A lone lysine, the only positive charge in a patch made mostly of leucines and aromatic rings, marked the binding site on YdeA, a putative protease from Streptococcus. All structures and binding effects described here were computed, and none was measured in a laboratory.

Target sequence: MKIAVLLYPACSLQETTTLTSALCLSFGQSLDYLASEKKVYTSEEGLQVIPDFTFKEVQNVKYDCIILPGTLEPLVSLYDSRLISFLERIDTRRTIVAAISSSPMFLGKADLLRSRYYTGGLYMELVEYFSFLEKETFLHQPVVKDKNIITAIGFAYVEFSQTVLNALGLEVPSDFFLRKNSYTSEELTYHLEITDYQEILQEIL

Starting minibinder, 80 residues: GKDFEEMVQEILKRLKEQGVPIENKEEAELFIAWNIIESLQRRLGVEEVNKRSSSGEPYPDEEFEEVAKEVIEKAKKYFS

Computed backbone of the complex, before any changes:
Amino acid sequence: MKIAVLLYPACSLQETTTLTSALCLSFGQSLDYLASEKKVYTSEEGLQVIPDFTFKEVQNVKYDCIILPGTLEPLVSLYDSRLISFLERIDTRRTIVAAISSSPMFLGKADLLRSRYYTGGLYMELVEYFSFLEKETFLHQPVVKDKNIITAIGFAYVEFSQTVLNALGLEVPSDFFLRKNSYTSEELTYHLEITDYQEILQEIL
Amino acid sequence: GKDFEEMVQEILKRLKEQGVPIENKEEAELFIAWNIIESLQRRLGVEEVNKRSSSGEPYPDEEFEEVAKEVIEKAKKYFS
């Protein structure tokens, strides 16, 4: 599959890493990290990250999924025409667009929320004040899926991850991300499978 | 006292009077609105802001003036 994750100033890595970890490690997917410029971005957690491509460089790529993290500085990116133009070009009949926390605002600006139910970590005063956000279709739910548009409140990053995986046909059991309240010592003890041990010995010898 | 919309419009007016370059009114209003909410939540707490938003109860003038000072200073950096 072709899967993209967007980067922009002060983006949240935490809100997407449950999903991106599962995509890469459990389902063997590779991800394209995209941004407006080929430069170092600082995440909201203070980590420095570098995109793989700019939006211009991938203008002819057809993605199966595009993942938008939240950001502490949404207004900077909301008025970045390179980001908004990239979003405006998405064919949502084919591409799943998943936005968490503040980033559903970018979908609104790109006119992707028209006639769609959505949610987000959005101030209600903004939803009521600005015409690119519709109050009537805002739902007070942790995650909302309306066709290929998936939106979530930032604290619901686990539920967001499950919803996106299921939408991609990578269905997971309801306990996929759950942790037990306690573990036995044996459950926490790692052993090599006999075949793995034999393979390691062959490489040494 | 001022309600939320009156605070946005008054701050926008003051920025224009101070010669701050505002080329996109929607962007300026969104910037102002966003920063008003964050300032009020920090000063009064989220629950008080939600209560006043629901009731439409205006904010005291002295509270508005403190918010306006902060938001105008941020706007000068953002729009310069």

Helix 2 of the binder lay across this patch, helped by helices 1 and 3. Each candidate was made from, and compared with, the best design so far, called the baseline.

L30→K was predicted to bind worse. The helix 2 leucine had rested among the target's L75, L78, Y79, L126 and F130, where burying a charge was probably costly. The candidate could not be placed reliably on the target.

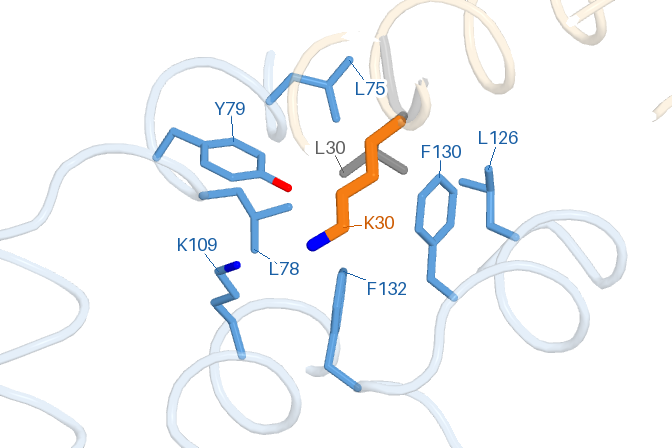
L30→K overlaid on the earlier pose near target L75, Y79, L126 and F130, with the old side chain gray, the new one orange and target residues blue. Each close-up shows one of several predicted models, with close polar atoms joined by dashes; a bond that most other predictions lack is treated as absent in the text.

V8→E, in helix 1, was computed to be unfavorable. The valine had only grazed target Y129, and the candidate's pose was uncertain, so the contacts offered little explanation.

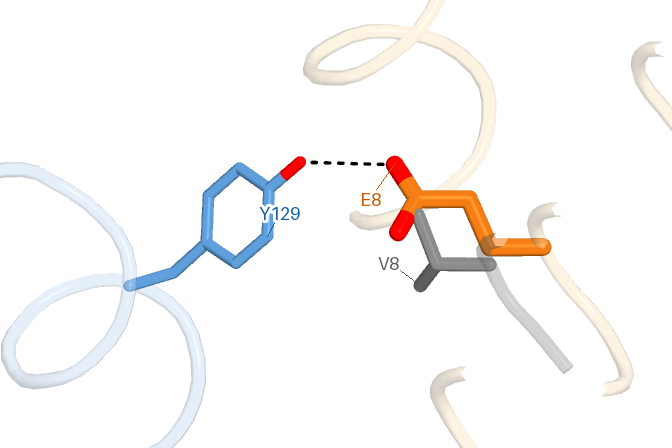
V8→E beside target Y129.

With E26→I, predicted binding worsened. This helix 2 glutamate had formed a salt bridge with the target's lysine, K109, and a hydrogen bond to Y79, while lying against F130 and F132. Isoleucine could supply neither polar bond, a likely reason that no dependable pose emerged.

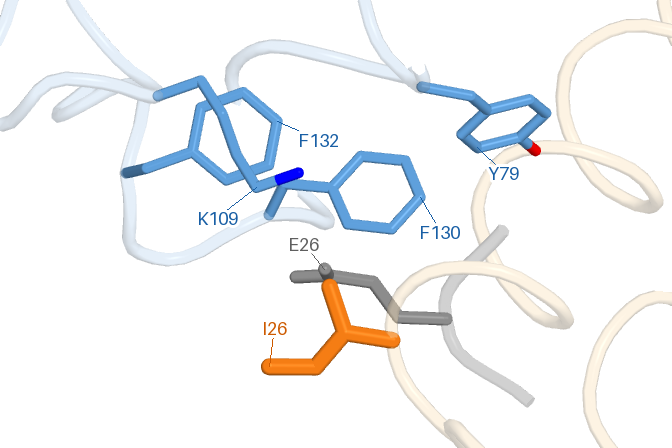
E26→I with target Y79, K109, F130 and F132.

The pair S53→H + Y78→M was predicted to bind worse. The binder's S53, in helix 3, had hydrogen-bonded to target E125, while its Y78, in helix 4, had skimmed target L75 and V76. The new pose was unreliable, and either replacement could have been responsible.

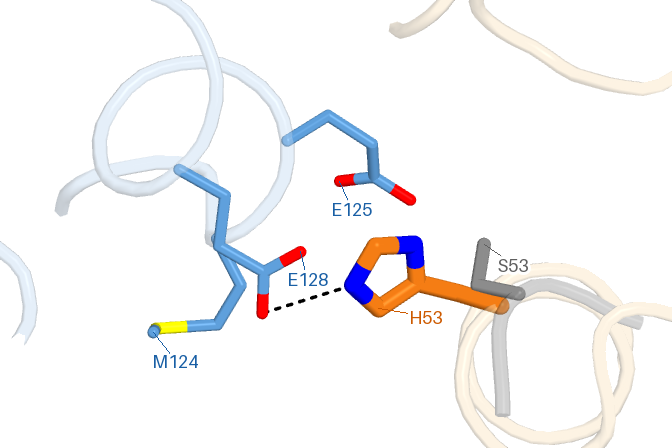
S53→H near target M124, E125 and E128.

W34→I + E38→K, both in helix 2, was predicted to bind far better and became the baseline. The tryptophan had touched target P74, L75, M105, Y123 and L126, of which isoleucine kept L75 and L126. Position 38 only brushed target Y123, before and after. Elsewhere, binder V8 settled against target Y129, and binder L30 lost target L78. These contacts did not explain the gain, and neither replacement could be credited alone.

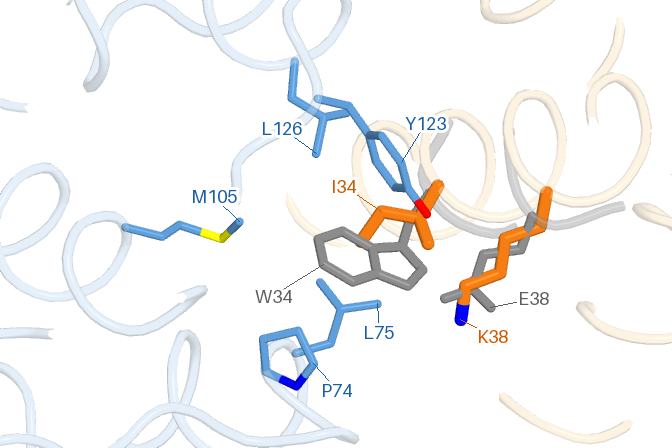
W34→I + E38→K with target P74, L75, M105, Y123 and L126.

L30→Y + I34→K was computed to be highly unfavorable. Both original side chains had leaned on target L75 and L126, with L30 also meeting target F130. Bringing a hydroxyl and a charge onto this greasy surface may explain the lack of a credible pose, though their effects could not be separated.

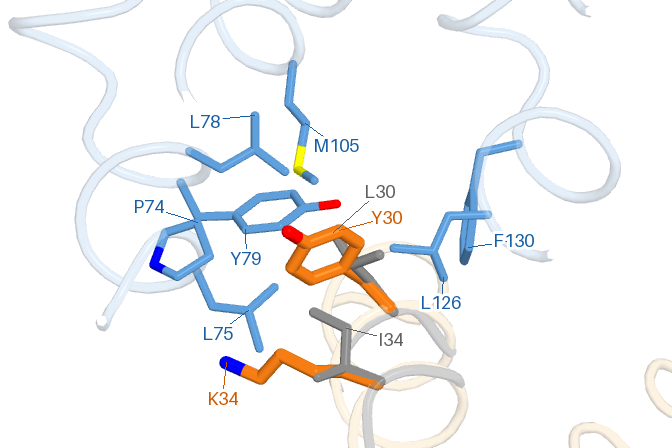
L30→Y + I34→K overlaid on the earlier pose near target L75, M105, L126 and F130.

E27→Q left predicted binding about the same and was not kept. Glutamine lay against target Y79 as glutamate had, suggesting that this helix 2 contact did not need a charge.

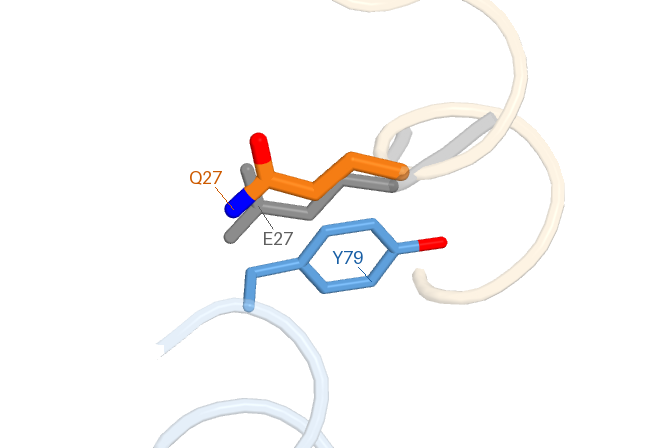
E27→Q beside target Y79.

The candidate carrying E27→W + S53→Y was predicted to bind far worse. Large rings replaced the glutamate next to target Y79 and the serine bonded to target E125. Crowding at either spot was plausible, but there was no trustworthy pose to confirm it.

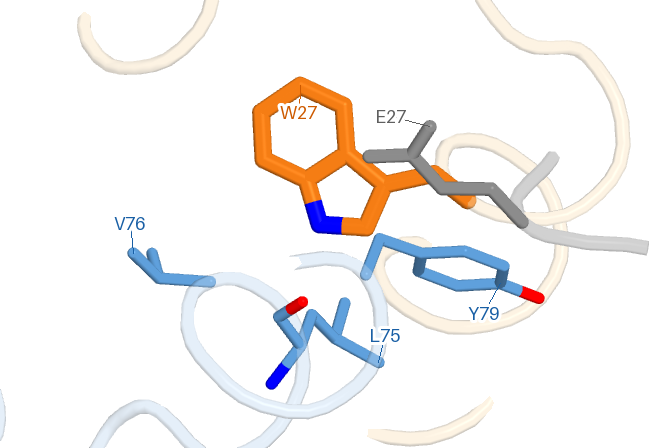
E27→W near target L75, V76 and Y79.

A33→L was computed to be strongly unfavorable. The helix 2 alanine had sat directly against target F130, probably with too little room for a leucine, and the candidate found no well-defined placement.

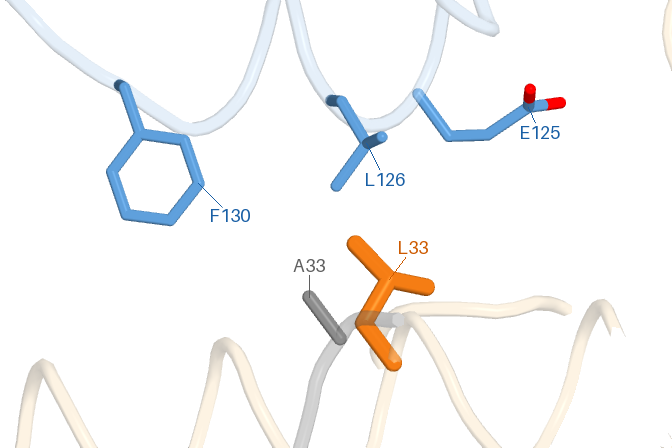
A33→L with target E125, L126 and F130.

For Q41→V + S53→N, the prediction was much worse binding. Binder Q41, in helix 2, had made glancing contact with target Y123, and S53 had its hydrogen bond to target E125. Valine suits helices poorly and asparagine could have disturbed that bond, but the doubtful pose left the cause open.

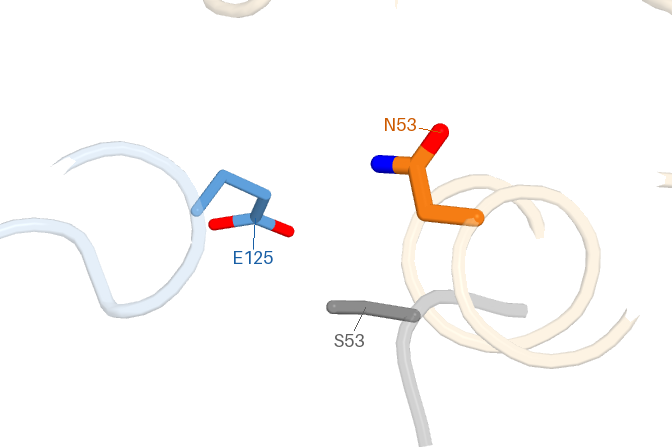
S53→N overlaid on the earlier pose beside target E125.

Y78→N was predicted to bind far worse. The tyrosine's faint contact with target L75 and V76 hardly accounted for this, and the candidate had no reliable pose. The ring may have supported the binder's own fold.

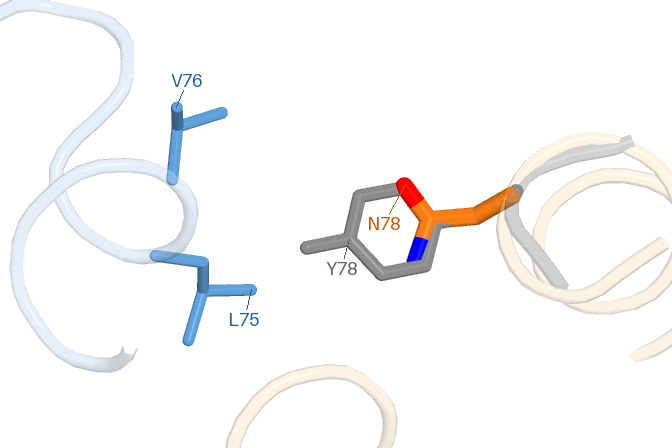
Y78→N overlaid on the earlier pose near target L75 and V76.

In helix 1, F4→I was computed to be very unfavorable. The phenylalanine had pressed against target E125 and Y129, a span that the shorter, branched isoleucine perhaps could not cover. The modelled complex became uncertain.

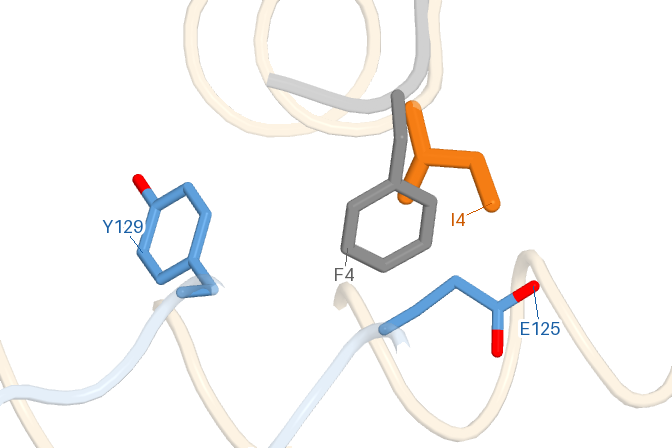
F4→I overlaid on the earlier pose with target E125 and Y129.

N24→I + E29→I was predicted to bind much worse. The binder's loop residue N24 had scarcely reached target Y79, whereas E29, in helix 2, had hydrogen-bonded to target Y129 and rested on Y129 and F130. No convincing pose remained. Losing that bond may have mattered, but neither replacement was tried alone.

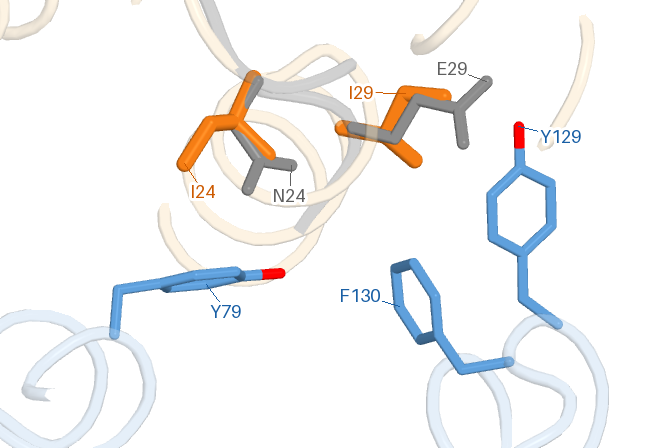
N24→I + E29→I near target Y79, Y129 and F130.

With L30→I, computed binding was far worse and the pose unresolved. Leucine had fitted against target L75, L126 and F130. Isoleucine is just as large and greasy but branches closer to the backbone, so shape appeared to matter here.

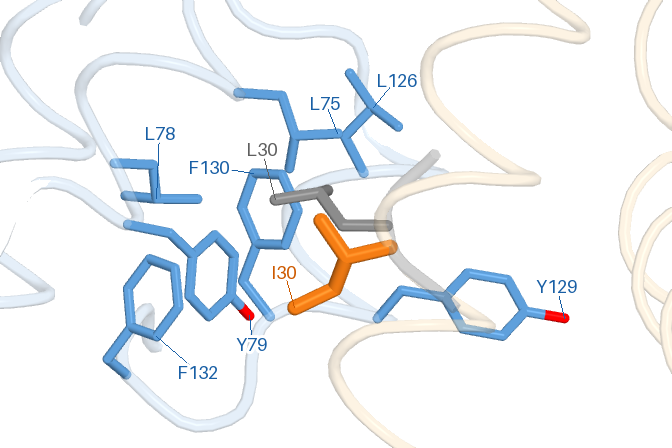
L30→I among target L75, L78, Y79, L126 and F130.

L30→F was predicted to bind far better and was carried forward. The ring kept target L75, L126 and F130 and added P74, L78, Y79 and M105, apparently filling the hydrophobic hollow more completely. Around it, binder E26 gained a backbone hydrogen bond to target Y79, binder Y78 closed onto target L75, and binder I34 traded target L75 for Y123.

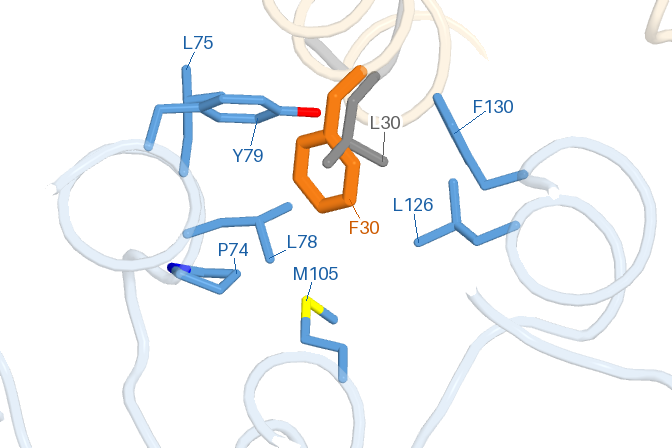
L30→F among target P74, L75, L78, Y79, M105, L126 and F130.

I34→F was computed to be roughly neutral, so the baseline stayed. Phenylalanine retained target Y123 and reached P74. Binder Q41 also came to rest on Y123, while binder S53 lost its packing against target E125, so gains and losses may have cancelled.

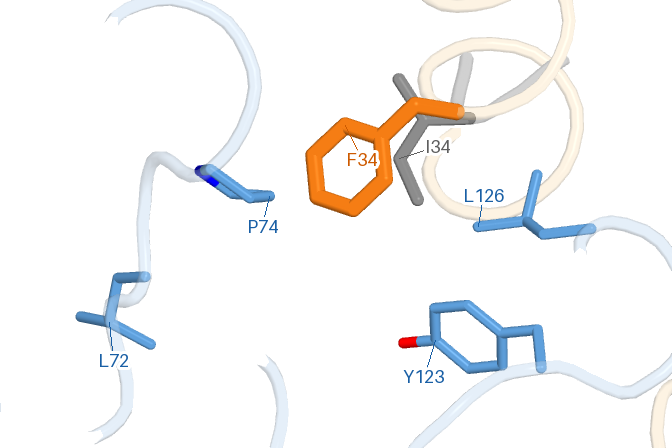
I34→F with target L72, P74, Y123 and L126.

I34→W, restoring the starting residue, was predicted to bind better and entered the baseline. Where isoleucine had met target Y123, tryptophan covered P74, Y123 and L126. Binder Q41 and S53 gained and lost the same packing as with phenylalanine, but binder K38 now also hydrogen-bonded to target Y123. That bond and the larger ring's reach to L126 plausibly made the difference.

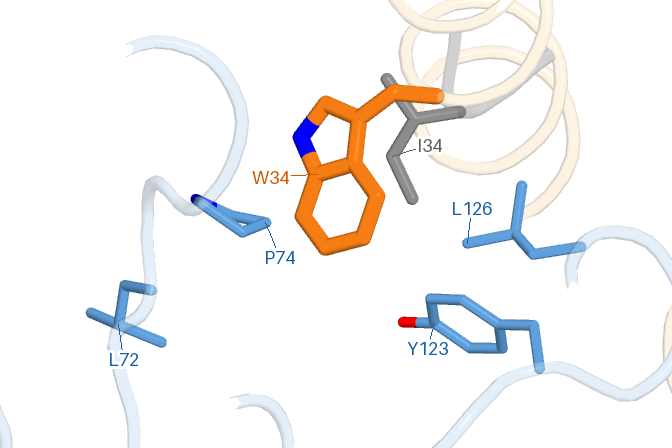
I34→W with target L72, P74, Y123 and L126.

Q41→A was computed to be unfavorable and was dropped. Glutamine had both hydrogen-bonded to target Y123 and lain against it, whereas alanine made no lasting contact. The bond from binder K38 to Y123 also disappeared, suggesting that the two side chains held this tyrosine together.

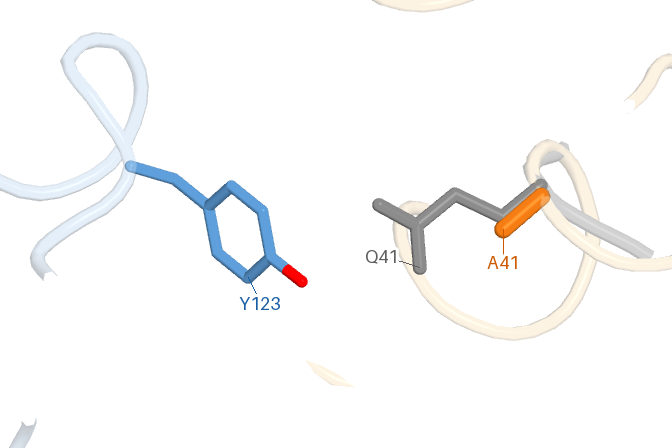
Q41→A beside target Y123.

The best design overall came from the I34→W candidate and differed from the start only by L30→F + E38→K. It was predicted to bind far better than the start, with a confidently modelled interface.

Final sequence: GKDFEEMVQEILKRLKEQGVPIENKEEAEFFIAWNIIKSLQRRLGVEEVNKRSSSGEPYPDEEFEEVAKEVIEKAKKYFS

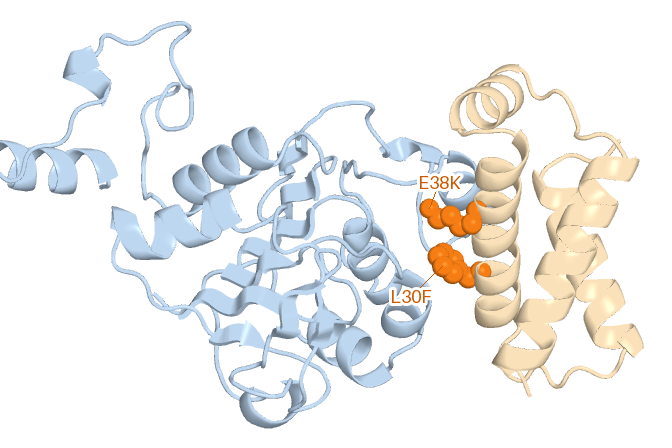
The final complex, with the target pale blue, the binder pale orange and the side chains of L30→F + E38→K as orange spheres.

Against this target, the predictions favored an aromatic core on binder helix 2: phenylalanine at 30 among target L75, L78, M105, L126 and F130 and, alongside it, tryptophan at 34 over target P74, Y123 and L126. Binder F31 and I37 extended the nonpolar face, and position 33 did better as a small alanine. Around that core, the favored design paired binder E26 with target K109 and Y79, E29 and Q9 with target Y129, K38 and Q41 with target Y123, and S53 with target E125. It also kept rings at binder positions 4 and 78, while position 27 tolerated glutamine.

The predictions argued against lysine or isoleucine at 30, leucine's bulk at 33, glutamate at 8, and removing the polar groups at 26 or 41. Larger residues at 53 always accompanied worse predicted binding, although each was tried only together with another replacement.